The target is a biotin/lipoyl attachment domain-containing protein from Variovorax.

Target sequence: MQDIALRTPQLAAWLAGTDIGLLELRTPEGTLRLGRQGDEIIELPDEEAEPELLVIHAPSVGVFLHSHPLAAAPLVRIGEHVEAGQTVGLLKIGPLLLPVTAPQAGIVDGVHAADGLAVGFGTPLVGVHPL

Starting minibinder sequence: SRRLYELWFVFASGRVLPARATLRESSRETAREIARELDRLGFEVVRIRYRVAGGPLASEPNN

Modelled complex:
Amino acid sequence: MQDIALRTPQLAAWLAGTDIGLLELRTPEGTLRLGRQGDEIIELPDEEAEPELLVIHAPSVGVFLHSHPLAAAPLVRIGEHVEAGQTVGLLKIGPLLLPVTAPQAGIVDGVHAADGLAVGFGTPLVGVHPL
Amino acid sequence: SRRLYELWFVFASGRVLPARATLRESSRETAREIARELDRLGFEVVRIRYRVAGGPLASEPNN
Repeated sequence: MQDIALRTPQLAAWLAGTDIGLLELRTPEGTLRLGRQGDEIIELPDEEAEPELLVIHAPSVGVFLHSHPLAAAPLVRIGEHVEAGQTVGLLKIGPLLLPVTAPQAGIVDGVHAADGLAVGFGTPLVGVHPL
Repeated sequence: SRRLYELWFVFASGRVLPARATLRESSRETAREIARELDRLGFEVVRIRYRVAGGPLASEPNN
């Protein structure tokens, strides 16, 4: 991801041969914007507003689980589409399993806490790009 | 005329790249073309999610 800005000349050369009018790539290091001006592809100035990553935090102390104990597969994977209210993980609090839910629809960016990790209130668990 | 598309490229590294593009042609074909170019540049794309801004989300594997 960090190397993508170093590829600007190659991306611009490729874009010139396409019908794409604007290509904007939002990297953690900044937004690369390439657009047409006449027959050329130029780098455009950054826009002020950037979409923010939504981080789902632990609502209490407990053990974070990526999957239900009876299931083989994780509840979410990076790049997966989730709906508002969808369970993205579980928090084990003594004998209880509390669902950790997405507050809105989005694309999962990352699962920040390891499976079985003891977490505290406010520990980041799952990152989501909102839709 | 071109429409604004929102895209999310999922890399094999486990990272997601949000993107926007203005396209005149089918967003499916163009999204795949962008993904193939990112792949050629060393950023292996495994899945693409995309939509017309405000529209329903679509998803395709990158192959």

All structures and mutation effects described here come from computation, and none has been measured by experiment.

## Variant 1: L41K

Leu41, in the binder's helix, rests against target Arg7, Gln10 and Leu11. The binder bearing L41K is predicted to engage the target far less tightly than the parent sequence, meaning the best design so far, and the mutation is dropped. No reliable bound structure emerges. A likely cause is the cost of burying a charge beside target Leu11 and the positively charged Arg7.

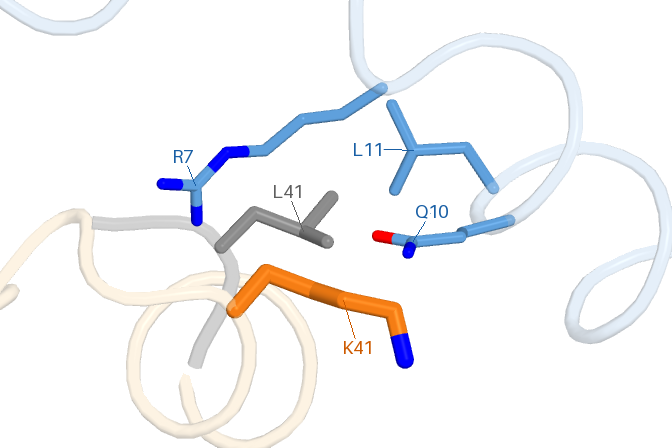
L41K beside target Arg7, Gln10 and Leu11, with the old side chain in gray, the new one in orange and target residues in blue. Only one of the repeated predictions is pictured each time, with dashes for its possible hydrogen bonds; the text goes by what most predictions agree on, which may be fewer bonds.

## Variant 2: V16Q+L17M

On the binder's second strand, Val16 touches target His129, while Leu17 lies against target Ile4, Leu25 and Thr27. Following V16Q+L17M, the target is expected to be bound far worse than by the parent sequence, which stays. The variant cannot be placed with confidence. Polar glutamine and flexible methionine may fit less snugly than the branched residues they replace, but their effects cannot be separated.

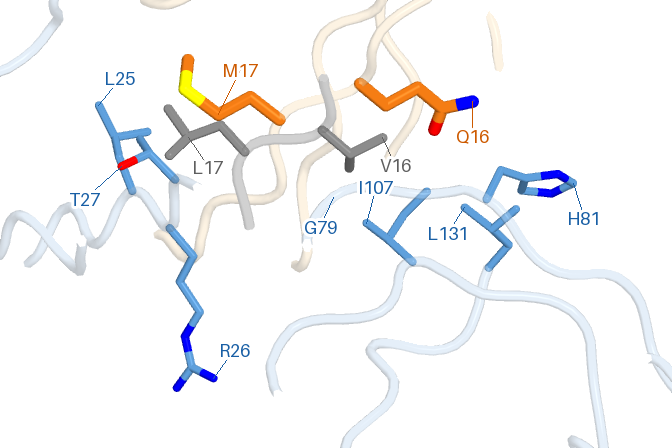
V16Q+L17M, with target residues including Leu25, Arg26 and Thr27.

## Variant 3: W8L+E37F

Trp8, on the binder's first strand, covers target Ile107, His129 and Leu131, and Glu37 in its helix meets target Trp14. In mutant W8L+E37F, predicted binding is diminished, so neither mutation is kept. Binder Phe37 reaches target Gln10 and Leu11 as well as Trp14, but Leu8 finds no lasting partner, and binder Val10, Phe11 and Ile34 also lose contacts. Losing the broad tryptophan ring may outweigh anything the phenylalanine adds.

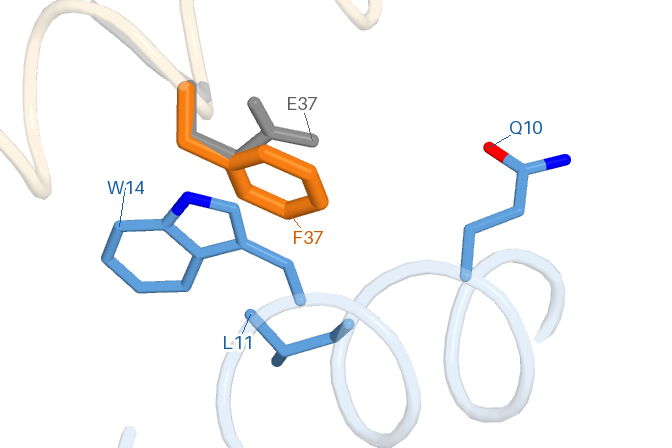
E37F beside target Gln10, Leu11 and Trp14, with the old binder superimposed on the new pose.

## Variant 4: A19Y

Binder Ala19 faces target Leu25, between two binder residues that pair their backbones with a target strand. A19Y probably leaves the binder holding the target far less tightly, according to the prediction, and is discarded. There is no trustworthy model of this complex. Paired strands must stay close, so a residue as large as tyrosine plausibly forces them apart.

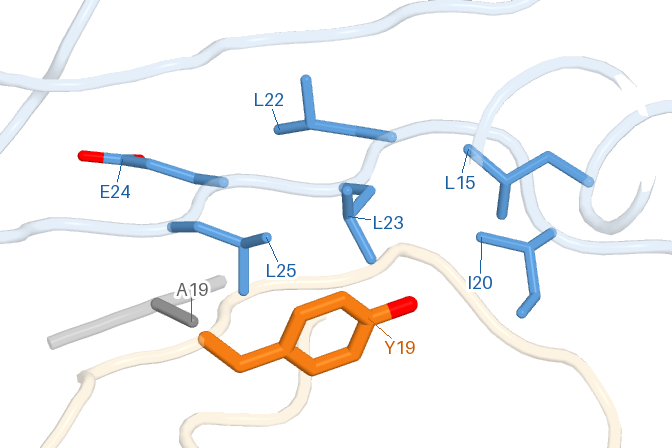
A19Y among target residues including Leu23, Glu24 and Leu25.

## Variant 5: R2F

Binder Arg2 forms a salt bridge and a hydrogen bond with target Asp19 and touches Gly21, but also sits near the target's positive Arg36. R2F versus the parent sequence is roughly a tie in predicted binding, and is not adopted. Phe2 only grazes target Asp19, and binder Thr22 and Arg24 lose some packing. Relief from charge repulsion may offset these losses, or this end of the chain may contribute little.

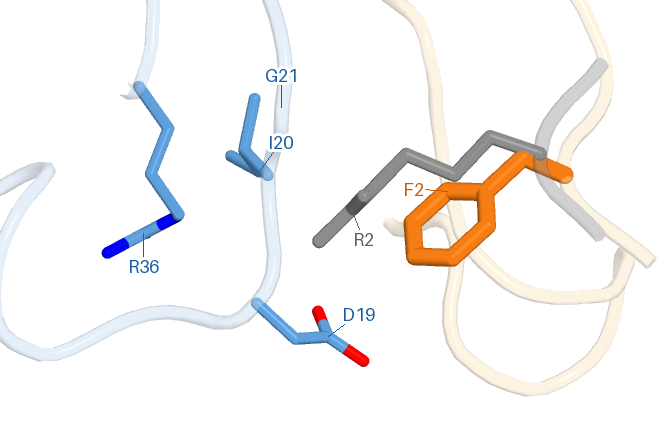
R2F near target Asp19, Ile20, Gly21 and Arg36.

## Variant 6: R49I

Arg49, on the binder's third strand, donates a hydrogen bond to the backbone of target Gly79 and leans on Glu80 and Ile107. The binder bearing R49I is predicted to engage the target more tightly, and becomes the parent sequence. Ile49 settles against target Gly79 and Ile107, while the hydrogen bond disappears, as does binder Val10's contact with Gly79. A compact, strand-favoring hydrophobic residue seems to suit this patch better than a long, charged one.

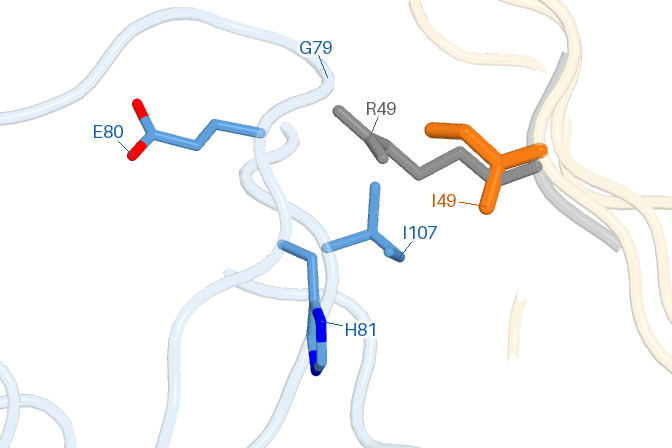
R49I with target Gly79, Glu80, His81 and Ile107.

## Variant 7: L23S+R47K

Leu23 ends the binder's second strand and touches target Ile20, whereas Arg47 on its third strand has no persistent target contact. Following L23S+R47K, the target is expected to be bound better, and both mutations join R49I in the parent sequence.

Ser23 hydrogen-bonds to target Asp19, and Lys47 to the backbone of target Gly79. Binder Arg24 also gains a backbone hydrogen bond to target Asp19, and binder Glu33 now meets target Thr18. Added polar bonds to these two target loops could explain the gain, though neither mutation can be credited alone.

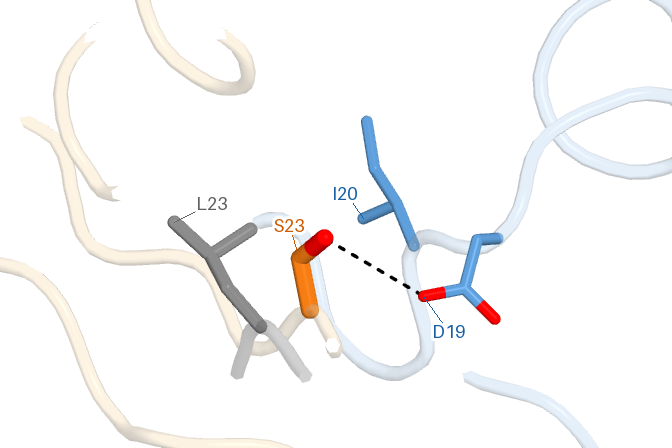
L23S beside target Asp19 and Ile20.

## Variant 8: A19V

Valine replaces binder Ala19, whose methyl group touches target Leu25. In mutant A19V, computed binding is essentially preserved, and the parent sequence keeps alanine. Val19 meets the same leucine and gains no other partner. Taken with the tyrosine result, this suggests room for a small branched residue but not for a large ring.

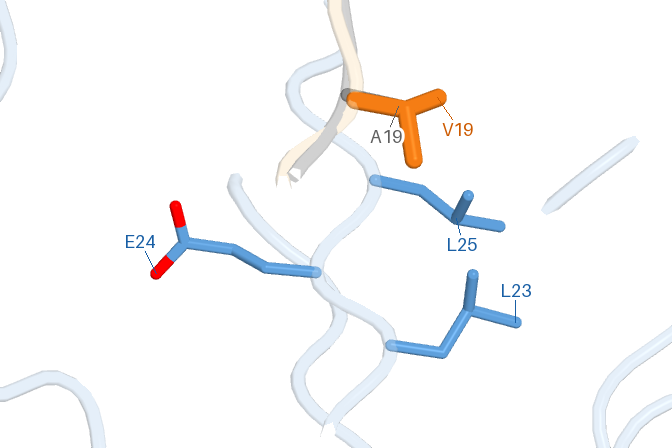
A19V next to target Leu23, Glu24 and Leu25.

## Variant 9: R24A

Arg24, in a binder loop, engages target Asp19 through packing, a salt bridge and a backbone hydrogen bond. R24A is predicted to leave the binder attached about as tightly, and is not carried forward. Ala24 retains only the backbone bond. The salt bridge apparently adds little, as is common where water competes for both charges.

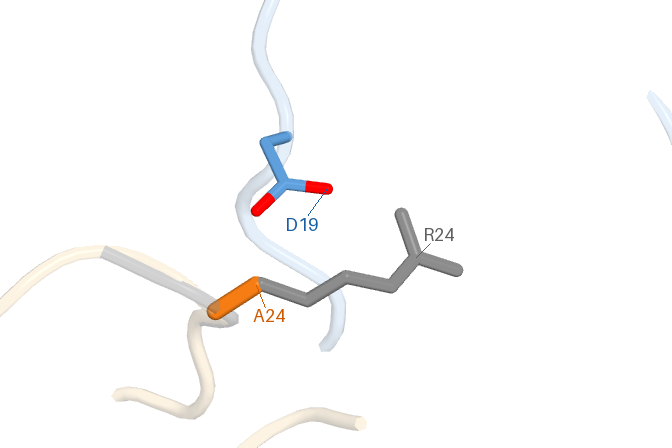
R24A beside target Asp19.

## Variant 10: R20A

Arg20, on the binder's second strand, pairs its backbone with target Glu24 and adds packing and a salt bridge to that residue. R20A versus the parent sequence comes out about even in modelled binding, so arginine stays. With Ala20, only the bond between the backbones survives. Here too, the main chain seems to matter more than the charge pair.

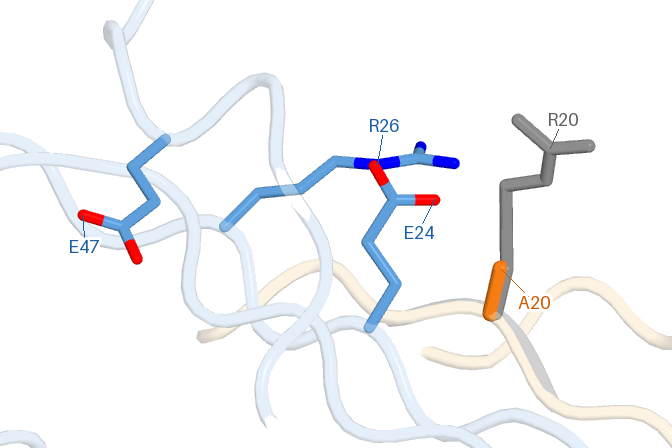
R20A with target Glu24, Arg26 and Glu47.

## Variant 11: R15K+E37L

Binder Arg15 touches target Met1, and binder Glu37 lies against target Trp14. The binder bearing R15K+E37L is computed to engage the target about as tightly as the parent sequence, which is retained. Lys15 still meets Met1, Leu37 contacts target Leu11, Trp14 and Leu15, and binder Arg40 and Leu41 now reach Trp14. However, binder Leu17, Thr30 and Glu33 lose contacts, so packing may be redistributed without a net gain.

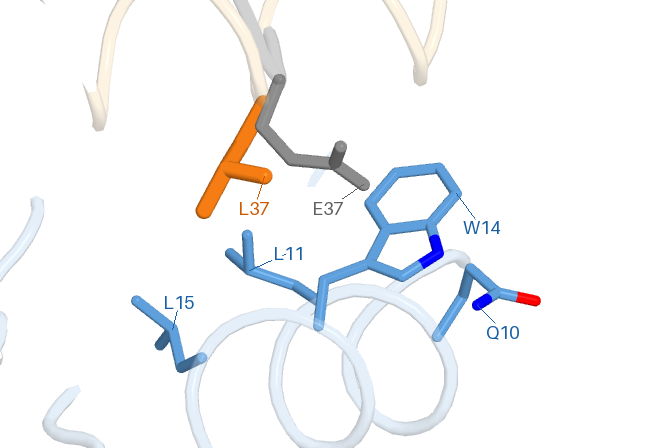
E37L among target Gln10, Leu11, Trp14 and Leu15.

## Variant 12: E25A+I34K

Glu25, in a binder loop, only brushes target Asp19, while Ile34 in the binder's helix nestles among target Trp14, Ile20 and Leu23. Following E25A+I34K, the target is predicted to be bound far worse, and the pair is rejected. No dependable binding arrangement is found. A lysine charge inside that hydrophobic cluster is the likelier cause, although E25A may contribute.

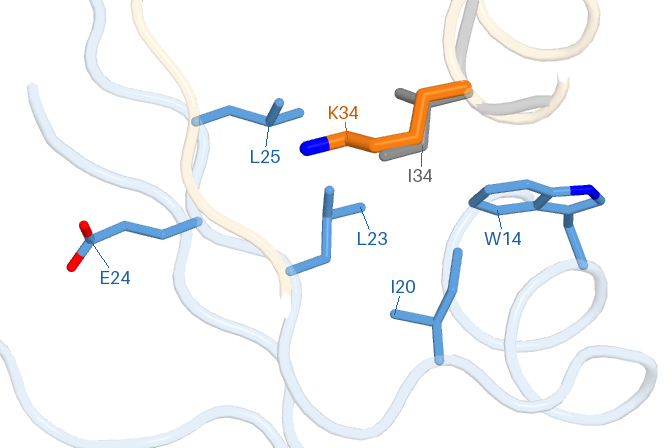
I34K with target residues including Trp14, Ile20 and Leu23.

## Variant 13: V16R

In the current parent sequence, binder Val16 sits against target Asp109 and His129. Mutant V16R shows diminished binding in the prediction and is set aside. Despite the nearby aspartate, Arg16 makes no stable target contact. Binder Trp8 loses target Ile107 and Leu131, binder Pro18 loses target His129, and binder Arg20 comes near the like charge of target Arg33. The short valine probably helps the surrounding residues seat properly.

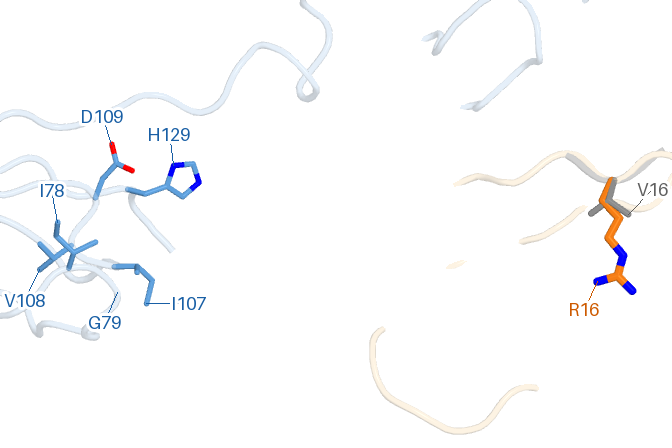
V16R near target residues including Ile107, Asp109 and His129.

## Variant 14: T30V+E33M

In the binder's helix, Thr30 touches target Ile20, and Glu33 touches target Trp14 and Thr18. T30V+E33M is expected to leave binding about as tight as before, and neither mutation is kept. Val30 still meets Ile20, Met33 lies against Trp14 and Ile20, and binder Arg24 loses its salt bridge to target Asp19. Making this part of the helix more hydrophobic appears to bring no net benefit.

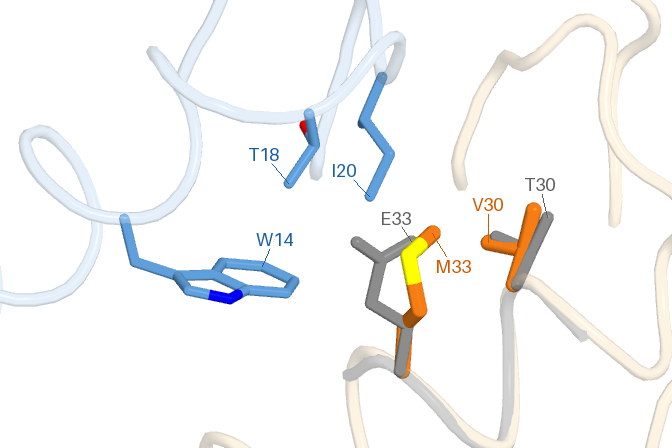
T30V+E33M beside target Trp14, Thr18 and Ile20.

## Variant 15: R15S+E33M

This pair replaces binder Arg15, next to target Met1, and binder Glu33, next to target Trp14 and Thr18. Between R15S+E33M and the parent sequence, predicted binding is close to a draw, and the parent stands. Ser15 has no consistent target contact, Met33 keeps the glutamate's partners, and binder Leu17 picks up target Arg26. Neither original charge seems essential.

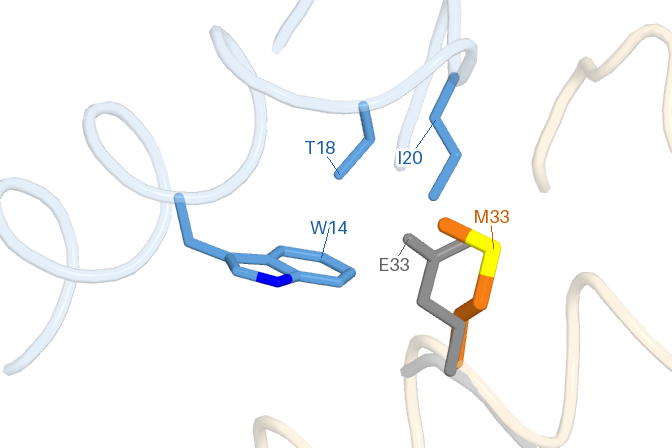
E33M with target Trp14, Thr18 and Ile20.

## Variant 16: E33Q

Binder Glu33, lying against target Trp14 and Thr18, loses its charge but keeps nearly the same shape. The binder bearing E33Q is predicted to engage the target about as tightly as the parent sequence, which stays unchanged. Gln33 touches the same residues, suggesting that this contact depends on side-chain reach more than charge.

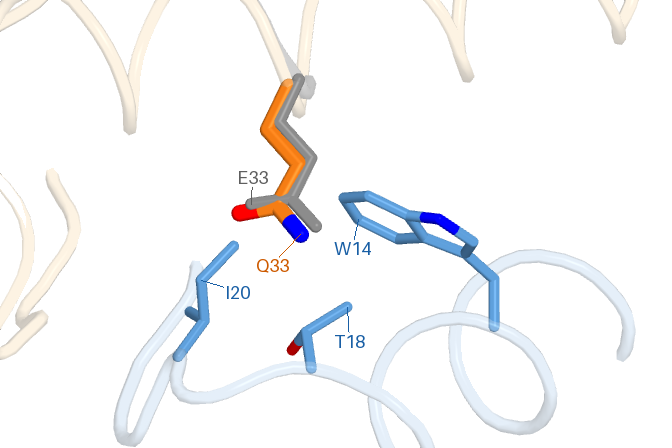
E33Q near target Trp14, Thr18 and Ile20.

## Variant 17: R15S

Binder Arg15, which touches target Met1 from the second strand, is now changed alone. Following R15S, the target is expected to be bound about as well as before, and the mutation is not retained. Ser15 does contact Met1 in this model, and binder Leu17 again gains target Arg26. The long, positive side chain therefore looks dispensable.

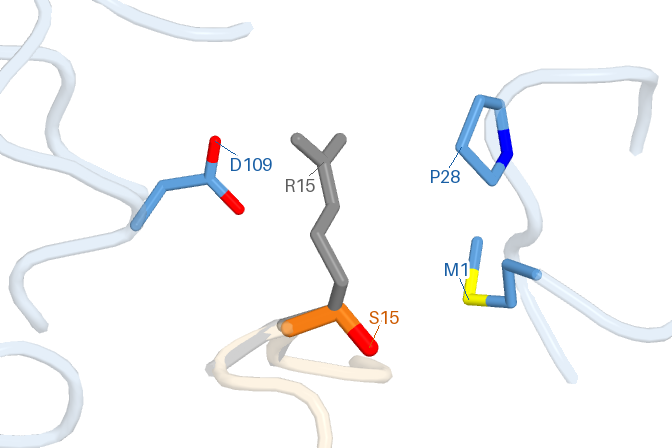
R15S with target Met1, Pro28 and Asp109.

## Variant 18: E25Y+I34E

Binder Glu25 makes only glancing contact with target Asp19, whereas binder Ile34 fits against target Trp14, Ile20 and Leu23. In mutant E25Y+I34E, computed binding is greatly diminished, and the parent sequence stays. The bound structure is too uncertain to interpret. Large losses with either charge at binder position 34 suggest a need for a nonpolar residue, although position 25 changes in both variants too.

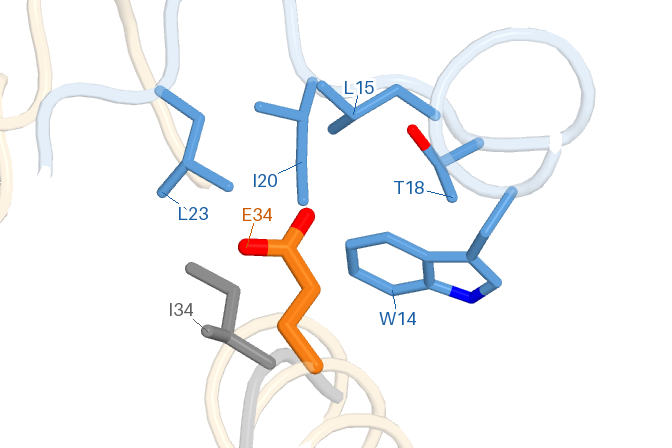
I34E, with the variant superimposed on the earlier design's pose, near target residues including Trp14, Ile20 and Leu23.

## The final design and what the target favors

The best design carries L23S+R47K+R49I. It is predicted to bind far better than the starting sequence, and its interface is modelled with confidence.

Final sequence: SRRLYELWFVFASGRVLPARATSRESSRETAREIARELDRLGFEVVKIIYRVAGGPLASEPNN

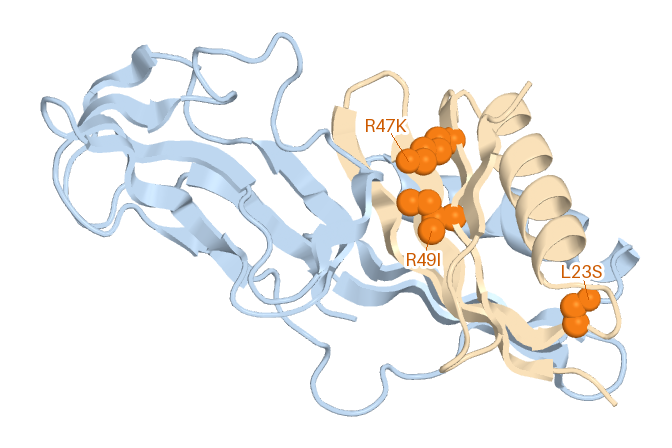
The whole final complex, with the target in pale blue, the binder in pale orange and the side chains changed by L23S+R47K+R49I as orange spheres.

The predictions favor a binder whose second strand pairs with the target's Gly21 to Arg26 segment through the backbones of binder Pro18, Arg20 and Thr22. Along that binder strand, they favor branched hydrophobic residues at 16 and 17 and a small one, alanine or valine, at 19. The binder's helix does best with nonpolar Ile34 against target Trp14, Ile20 and Leu23, and Leu41 against target Leu11. Beside target Ile107, isoleucine is preferred to arginine at binder position 49, and binder Trp8 appears worth keeping. Binder Ser23 and Lys47 are favored as a pair, offering hydrogen bonds to target Asp19 and Gly79. The evidence for binder positions 8, 17 and 34 also comes only from paired mutations.

The substitutions tried at binder positions 2, 15, 20, 24, 30 and 33 barely change predicted binding, even when they remove salt bridges, and hydrophobic residues at 37 bring no gain in the pairs tested. The changes the predictions argue against are a charge at binder position 34, lysine at 41, a long polar or charged side chain at 16, and a bulky ring at 19.